Scientist: The target is a HIT family protein from an Erysipelotrichia bacterium.

Target sequence: MCVFCSIIKGDIPTNLVYEDDVVIAILDISQATKGHTLVIPKKHYVNIYDVEEETLKHMIAVCKKMAILLTDRLNADGCNIVSNNNEAAGQAVGHIHFHVIPRYVGDDYYIRGQVHDYDLKEILAKITK

Starting minibinder: SNVTIDSISAVLWLALYYLNKDDEGLKEEIFEEIERMFDKDPGLYEMLKDHPLVVEVYEDYYQ

Folding the sequences together gives this model.
Amino acid sequence: MCVFCSIIKGDIPTNLVYEDDVVIAILDISQATKGHTLVIPKKHYVNIYDVEEETLKHMIAVCKKMAILLTDRLNADGCNIVSNNNEAAGQAVGHIHFHVIPRYVGDDYYIRGQVHDYDLKEILAKITK
Amino acid sequence: SNVTIDSISAVLWLALYYLNKDDEGLKEEIFEEIERMFDKDPGLYEMLKDHPLVVEVYEDYYQ
Repeated sequence: MCVFCSIIKGDIPTNLVYEDDVVIAILDISQATKGHTLVIPKKHYVNIYDVEEETLKHMIAVCKKMAILLTDRLNADGCNIVSNNNEAAGQAVGHIHFHVIPRYVGDDYYIRGQVHDYDLKEILAKITK
Repeated sequence: SNVTIDSISAVLWLALYYLNKDDEGLKEEIFEEIERMFDKDPGLYEMLKDHPLVVEVYEDYYQ
């Protein structure tokens, strides 16, 4: 059972921002920032690795539309678009979705990484051989 | 462990789903999933234990 499939079927009430034949955009209940929105395909795909390319292209186009709308209507100073794919990247629902997160100067939302001195030539050789 | 936006979203959506389902067996399964997330991530529990949806789920389950 998938909670996003249940939302798409109308079994769970949501705050709908946008809908077409391929995707929905709904407010995330967590509101990591004001206006935090999810873009979710109506067909069930697990992650970026199994989604059809045309659906993926459409999802990102809708993410752009949402980023523009949210920035304009909520006076955001920036926007993050995030896709978490598989458990190691923090994916908690096994139905692909993109987060569109409006950002405001002084907000408390974090994206973090550390700097490493990996051997770039070694990495590149493994990727491109 | 680090709390992710997906983990927060997932617990809150599951809580909302539980509160809208009449199926007692399904409610039990959803509650077990919420508990598994909290057991694996105590920081997630501390963040969400007072959220209205999570409070309602726990109150309903322990009636």

Colleague: Every structure and outcome here is computed, and none rests on a binding measurement.

Scientist: The first round pairs I5->T with D6->W in the binder's first helix. What happens?

Colleague: Predicted affinity falls sharply, and the variant has no reliable placement on the target. In the starting design, binder I5 rests against target H99 and Y109, while D6 hydrogen-bonds to target N84, H97, H99 and the backbone of A92. A bulky tryptophan probably cannot reproduce that polar network, though the smaller threonine may share the blame. The starting design remains the baseline.

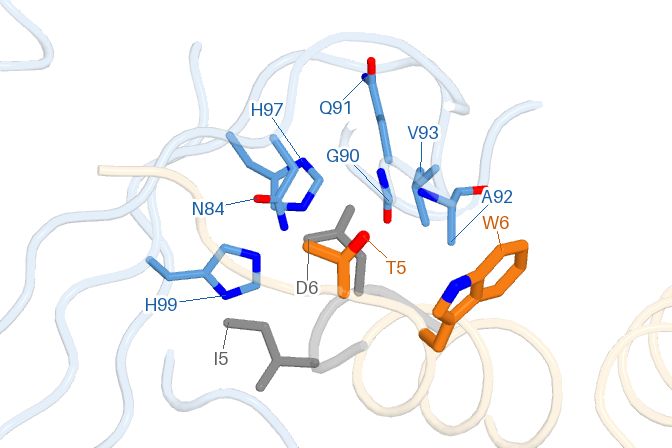
D6->W and I5->T are laid onto the earlier design's pose near target N84, A92, H97 and H99, with old side chains gray, new ones orange and target residues blue. Here and below, any dashes link polar atoms that lie close in one sampled model; the text counts only contacts that most of the models share.

Scientist: What about T4->I, in the loop before that helix, together with S9->G?

Colleague: The pair is computed to be highly unfavorable, again without a dependable binding pose. Binder T4 normally hydrogen-bonds to the backbone of target G90, and binder S9 to target D28. Both mutations remove a hydroxyl, and glycine may also loosen the helix, so I cannot single out either.

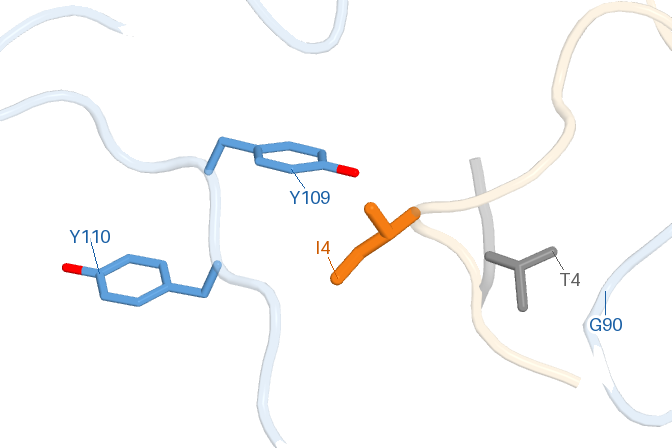
T4->I is shown with target G90, Y109 and Y110.

Scientist: And I5->L with S9->A?

Colleague: That is predicted to diminish binding. Binder L5 still meets target H99 and Y109 and adds A32, but A9 only grazes target D28 and I29, without serine's hydrogen bond. Binder D6 also loses target N84. New contacts from binder W13 and L14 apparently do not make up for those polar losses.

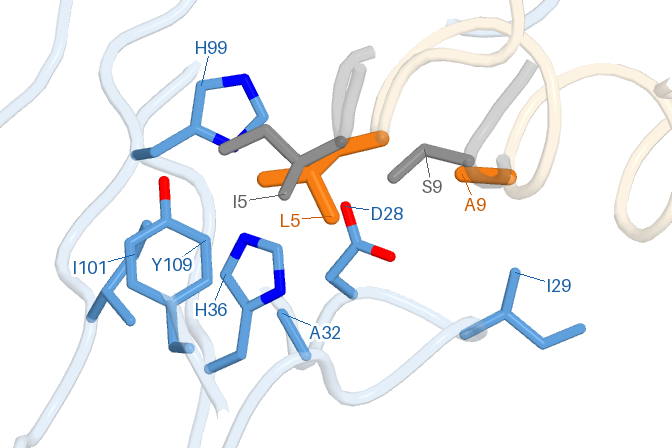
I5->L and S9->A appear among target D28, I29, A32, H99 and Y109.

Scientist: How does the binder fare with T4->Y and V55->E?

Colleague: It scores far below the baseline, and the prediction finds no trustworthy way to seat it. Tyrosine may be too large for threonine's place beside target G90. Binder V55, in the fourth helix, has no lasting target contact, so a charge there might instead disturb the binder's own fold.

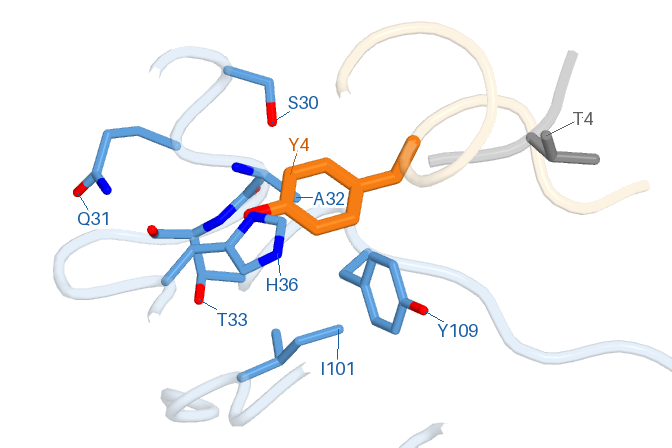
T4->Y is laid onto the earlier design's pose near target S30, Q31, A32, H36 and Y109.

Scientist: What does Y17->F do, farther along the first helix?

Colleague: Predicted affinity rises, and this becomes the baseline. Binder F17 keeps tyrosine's contacts with target M1, S6 and I12 and adds V3. Elsewhere, binder W13 gains a hydrogen bond to target D28, and binder K21 reaches target D11. Dropping the hydroxyl may help the ring settle on this largely nonpolar patch, at least in this sequence.

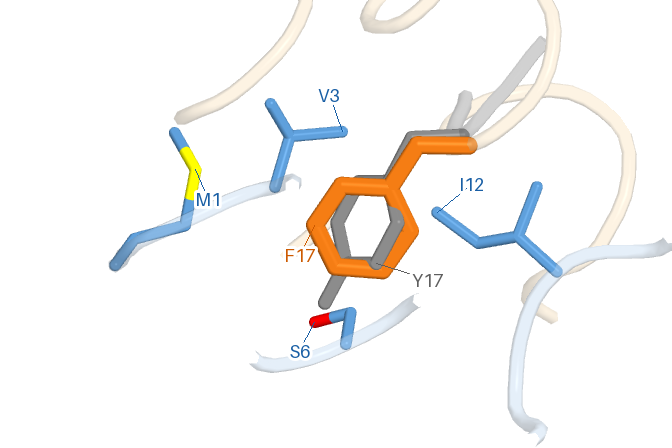
Y17->F is shown with target M1, V3, S6 and I12.

Scientist: Next, T4->S by itself?

Colleague: It is computed to be unfavorable. Binder S4 lies against target G90 and hydrogen-bonds to its backbone just as threonine does, so the contacts do not explain the drop. Threonine's extra methyl may help shape the loop.

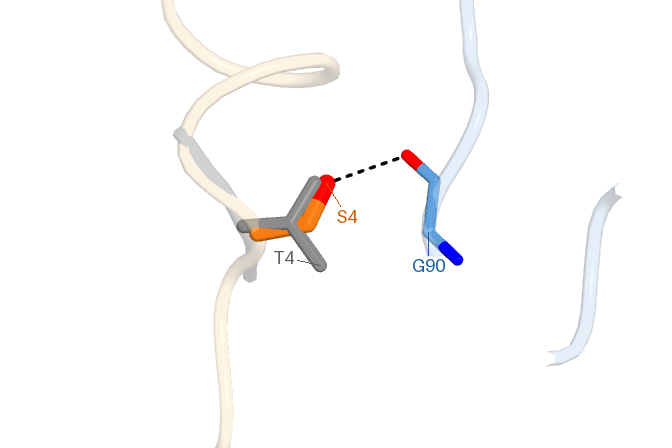
T4->S is shown beside target G90.

Scientist: Does I8->L make a difference?

Colleague: Yes, predicted affinity falls. Binder I8 only brushes target S30 in the baseline, and leucine makes no consistent contact with the target. So small a loss is a thin explanation, and side-chain shape may also matter within the binder.

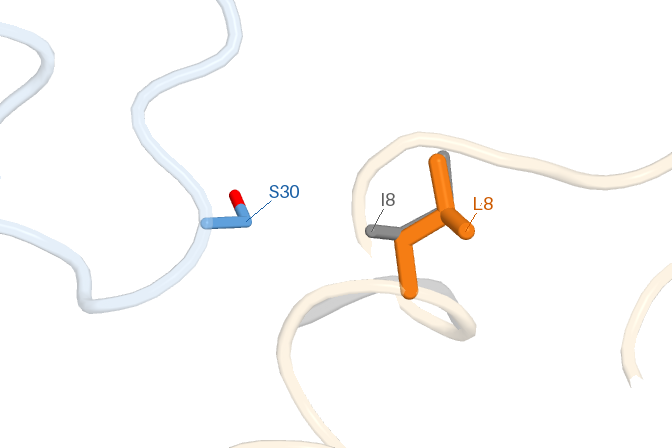
I8->L appears next to target S30.

Scientist: Suppose we combine I5->W and L12->I.

Colleague: That is predicted to diminish binding severely. In the baseline, binder I5 nestles among target A32, H36, H99, I101 and Y109. Tryptophan meets only S30 and A32, suggesting that it cannot fit that recess. Binder I12 keeps target I29 but loses leucine's contact with S30. Binder S9 gains a hydrogen bond to target S30, while D6 loses its bond to target N84.

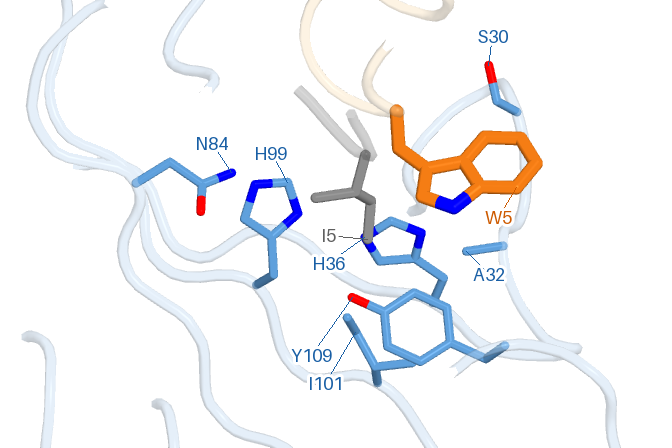
I5->W is shown among target S30, A32, H36, H99, I101 and Y109.

Scientist: What comes of L14->I?

Colleague: The variant scores far below the baseline in the predictions. Binder L14 touches target M1 and V3, whereas isoleucine retains only V3. Other contacts go too: binder W13 with target I12, K21 with target D11, and E29 with target M1. Isoleucine branches closer to the backbone, which may shift how the helix sits.

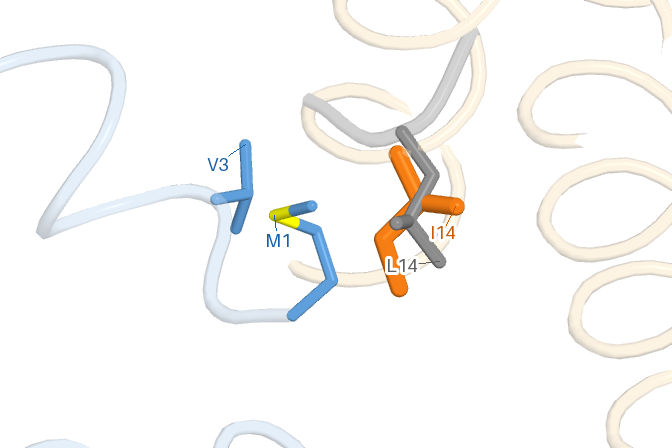
L14->I is shown with target M1 and V3.

Scientist: How about D6->Q alongside L12->A?

Colleague: Predicted affinity falls steeply, and no convincing pose emerges. Glutamine is longer than aspartate and uncharged, so it probably fits poorly among target N84, H97 and H99. Alanine removes most of the side chain that covers target I29 and S30. Either loss could be responsible.

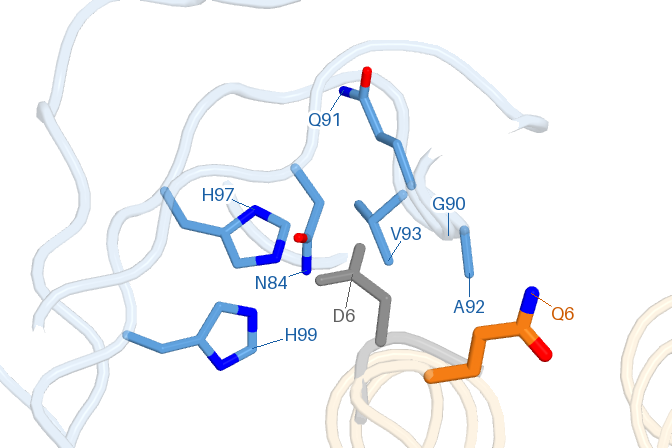
D6->Q appears near target N84, Q91, A92, H97 and H99.

Scientist: And S7->M with K21->S, which lies in the loop after the first helix?

Colleague: Together they are predicted to boost binding, and both carry forward into the baseline. Binder S7 scarcely reaches target A92, while the longer, nonpolar methionine lies against it. Binder S21 gives up lysine's salt bridge to target D11 and makes no regular target contact. That bridge appears dispensable, but this round cannot apportion the gain.

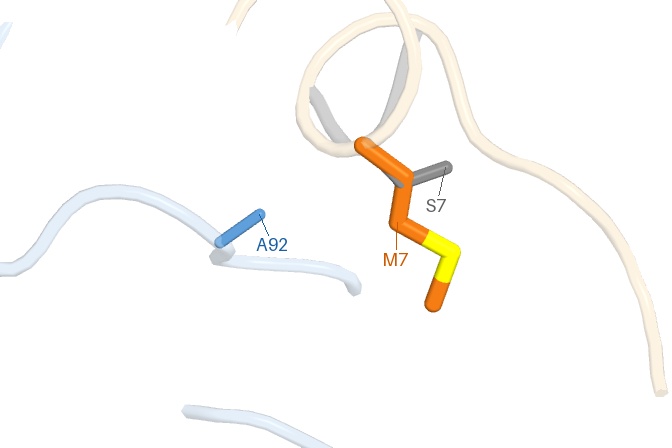
S7->M is shown beside target A92.

Scientist: What is the outcome for F17->H plus N20->D?

Colleague: The combination is computed to be unfavorable. Binder H17 hydrogen-bonds to target S6 and keeps V3 and I12, but loses M1. Binder D20 touches target P13 as asparagine does, while binder L16 loses that proline. A smaller, polar ring may cover the patch less well, though the added charge could also contribute.

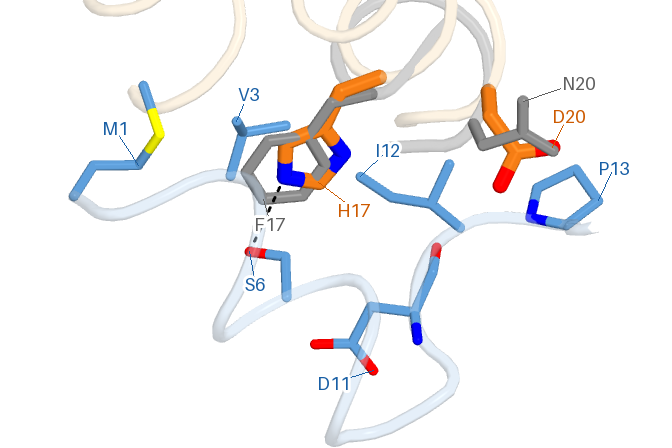
F17->H and N20->D are shown with target M1, V3, S6, I12 and P13.

Scientist: Take S9->D with E33->D, the latter in the second helix.

Colleague: Predicted affinity falls a long way. Binder S9 hydrogen-bonds to target D28, whereas aspartate puts a negative charge beside it. Repulsion is the likely cost, despite a new hydrogen bond to target S30. Binder W13 also loses its bond to D28, and I5 loses target Y109. Binder position 33 only skims target M1 with either side chain.

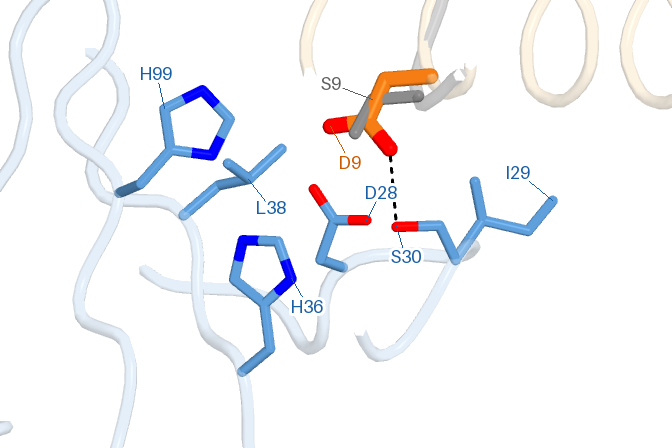
S9->D appears near target D28, I29, S30 and H36.

Scientist: What if M7->S and F17->Y restore two starting residues?

Colleague: Predicted binding is essentially unchanged, so the baseline stays. Binder S7 draws back from target A92, while Y17 keeps the ring's contacts and hydrogen-bonds to target S6. Binder D6 also gains contact with target N84. This variant differs from the start only by K21->S, suggesting that this mutation matters more than its contacts reveal and that phenylalanine's advantage depends on context.

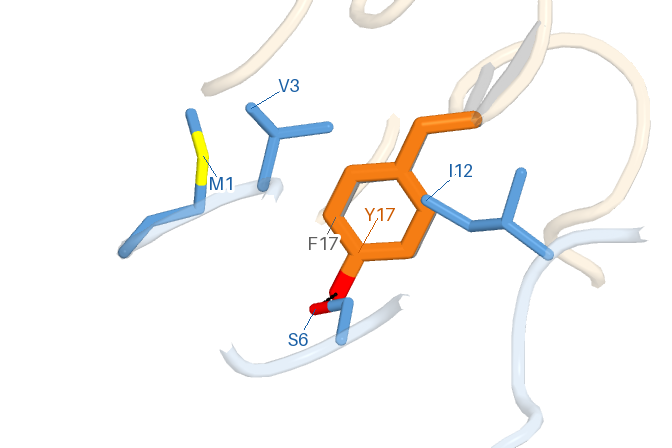
F17->Y is shown with target M1, V3, S6 and I12.

Scientist: How does E29->D, in the second helix, compare?

Colleague: It scores about level with the baseline and is not retained. Binder E29 leans on target M1, and the shorter aspartate hardly reaches it. That contact seems to contribute little.

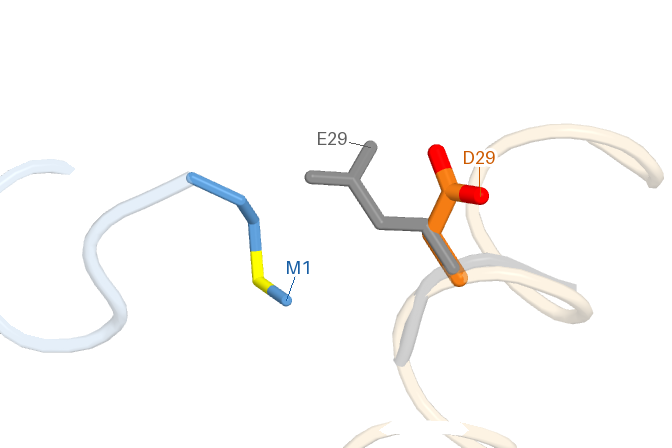
E29->D is shown beside target M1.

Scientist: And E33->D with M37->H in that same helix?

Colleague: Predicted affinity holds steady, as does the baseline. Binder D33 makes fuller contact with target M1 than glutamate does, and H37 turns methionine's glancing contact with target A92 into a hydrogen bond to its backbone. Neither yields a net gain. Since E33->D is tolerated here, S9->D looks the likelier cause of the earlier drop.

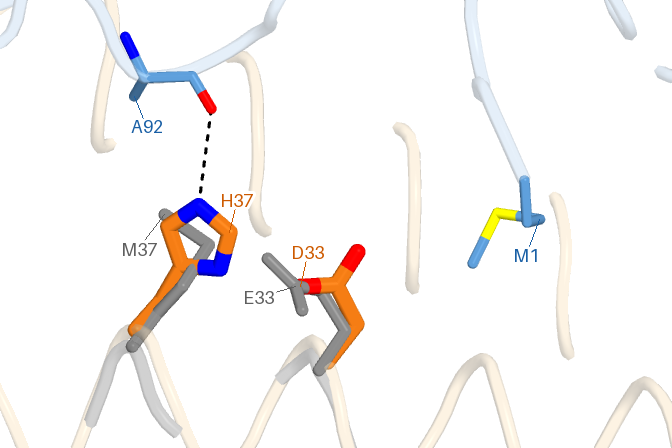
E33->D and M37->H appear with target M1 and A92.

Scientist: What does A10->P do in the first helix?

Colleague: It is computed to be strongly unfavorable. Binder A10 sits against target A92, while proline meets V93 instead. Some new contacts form, but binder L12 loses target S30, and W13 loses target T14 and its hydrogen bond to D28. Proline cannot donate a backbone hydrogen bond and probably distorts the helix.

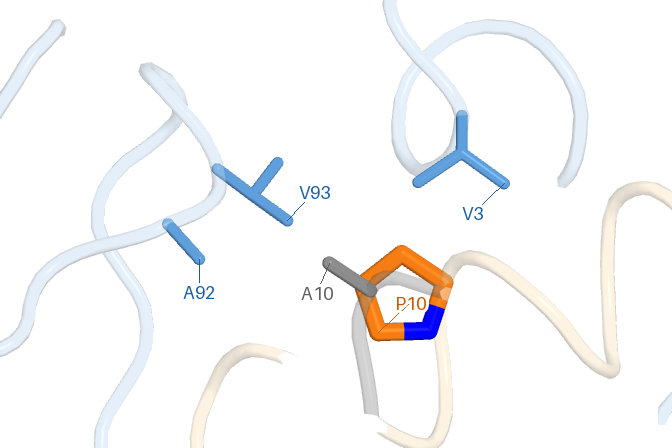
A10->P is shown near target V3, A92 and V93.

Scientist: What about L16->M?

Colleague: Predicted binding is about the same, and leucine stays. Both side chains cover target I12, P13 and I29, and binder W13 picks up target L38 in the variant. The site appears to accept either nonpolar residue.

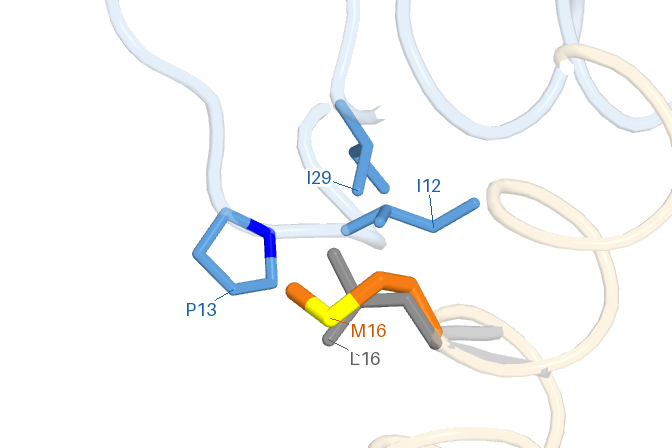
L16->M is shown with target I12, P13 and I29.

Scientist: Which design comes out best overall?

Colleague: The one carrying S7->M, Y17->F and K21->S. It scores far above the start, with a confidently predicted interface.

Final sequence: SNVTIDMISAVLWLALFYLNSDDEGLKEEIFEEIERMFDKDPGLYEMLKDHPLVVEVYEDYYQ

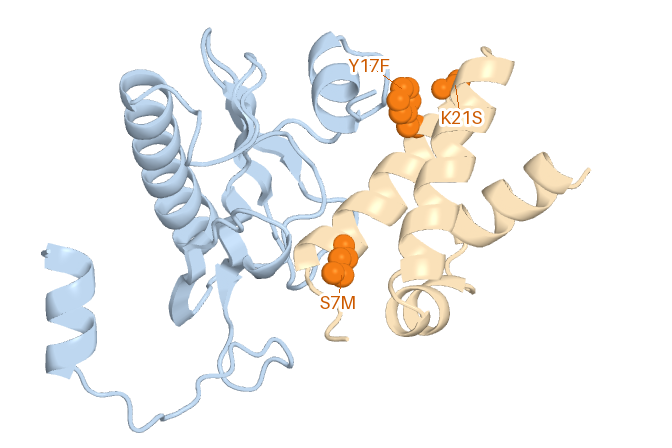
The whole final complex shows the target in pale blue and the binder in pale orange, with side chains that differ from the start as orange spheres.

Scientist: So what does this target want from a binder?

Colleague: The predictions favor an unbroken first helix with precise polar contacts near its beginning. Binder T4 bonds to the backbone of target G90, D6 engages target N84, H97 and H99, and S9 offers a small, neutral hydroxyl to target D28. Among these, binder I5 fills the recess by target H99 and I101, and A10 fits against target A92. Several of these preferences are inferred from paired mutations.

Farther along, they favor nonpolar coverage. Binder L12 meets target I29, and L14 meets target M1 and V3. Binder W13, never itself mutated, spans target F4, I7, I12 and I26 while bonding to D28. Position 16 accepts leucine or methionine, position 17 phenylalanine or, in some contexts, tyrosine, and position 21 does well as serine without a salt bridge. The second helix tolerates changes at 29, 33 and 37.

They disfavor bulky aromatics at binder positions 4 to 6, a negative charge facing target D28, and proline or probably glycine within the first helix. Even conservative swaps at binder T4, I8 and L14 lower predicted affinity, so side-chain shape deserves as much care as chemistry.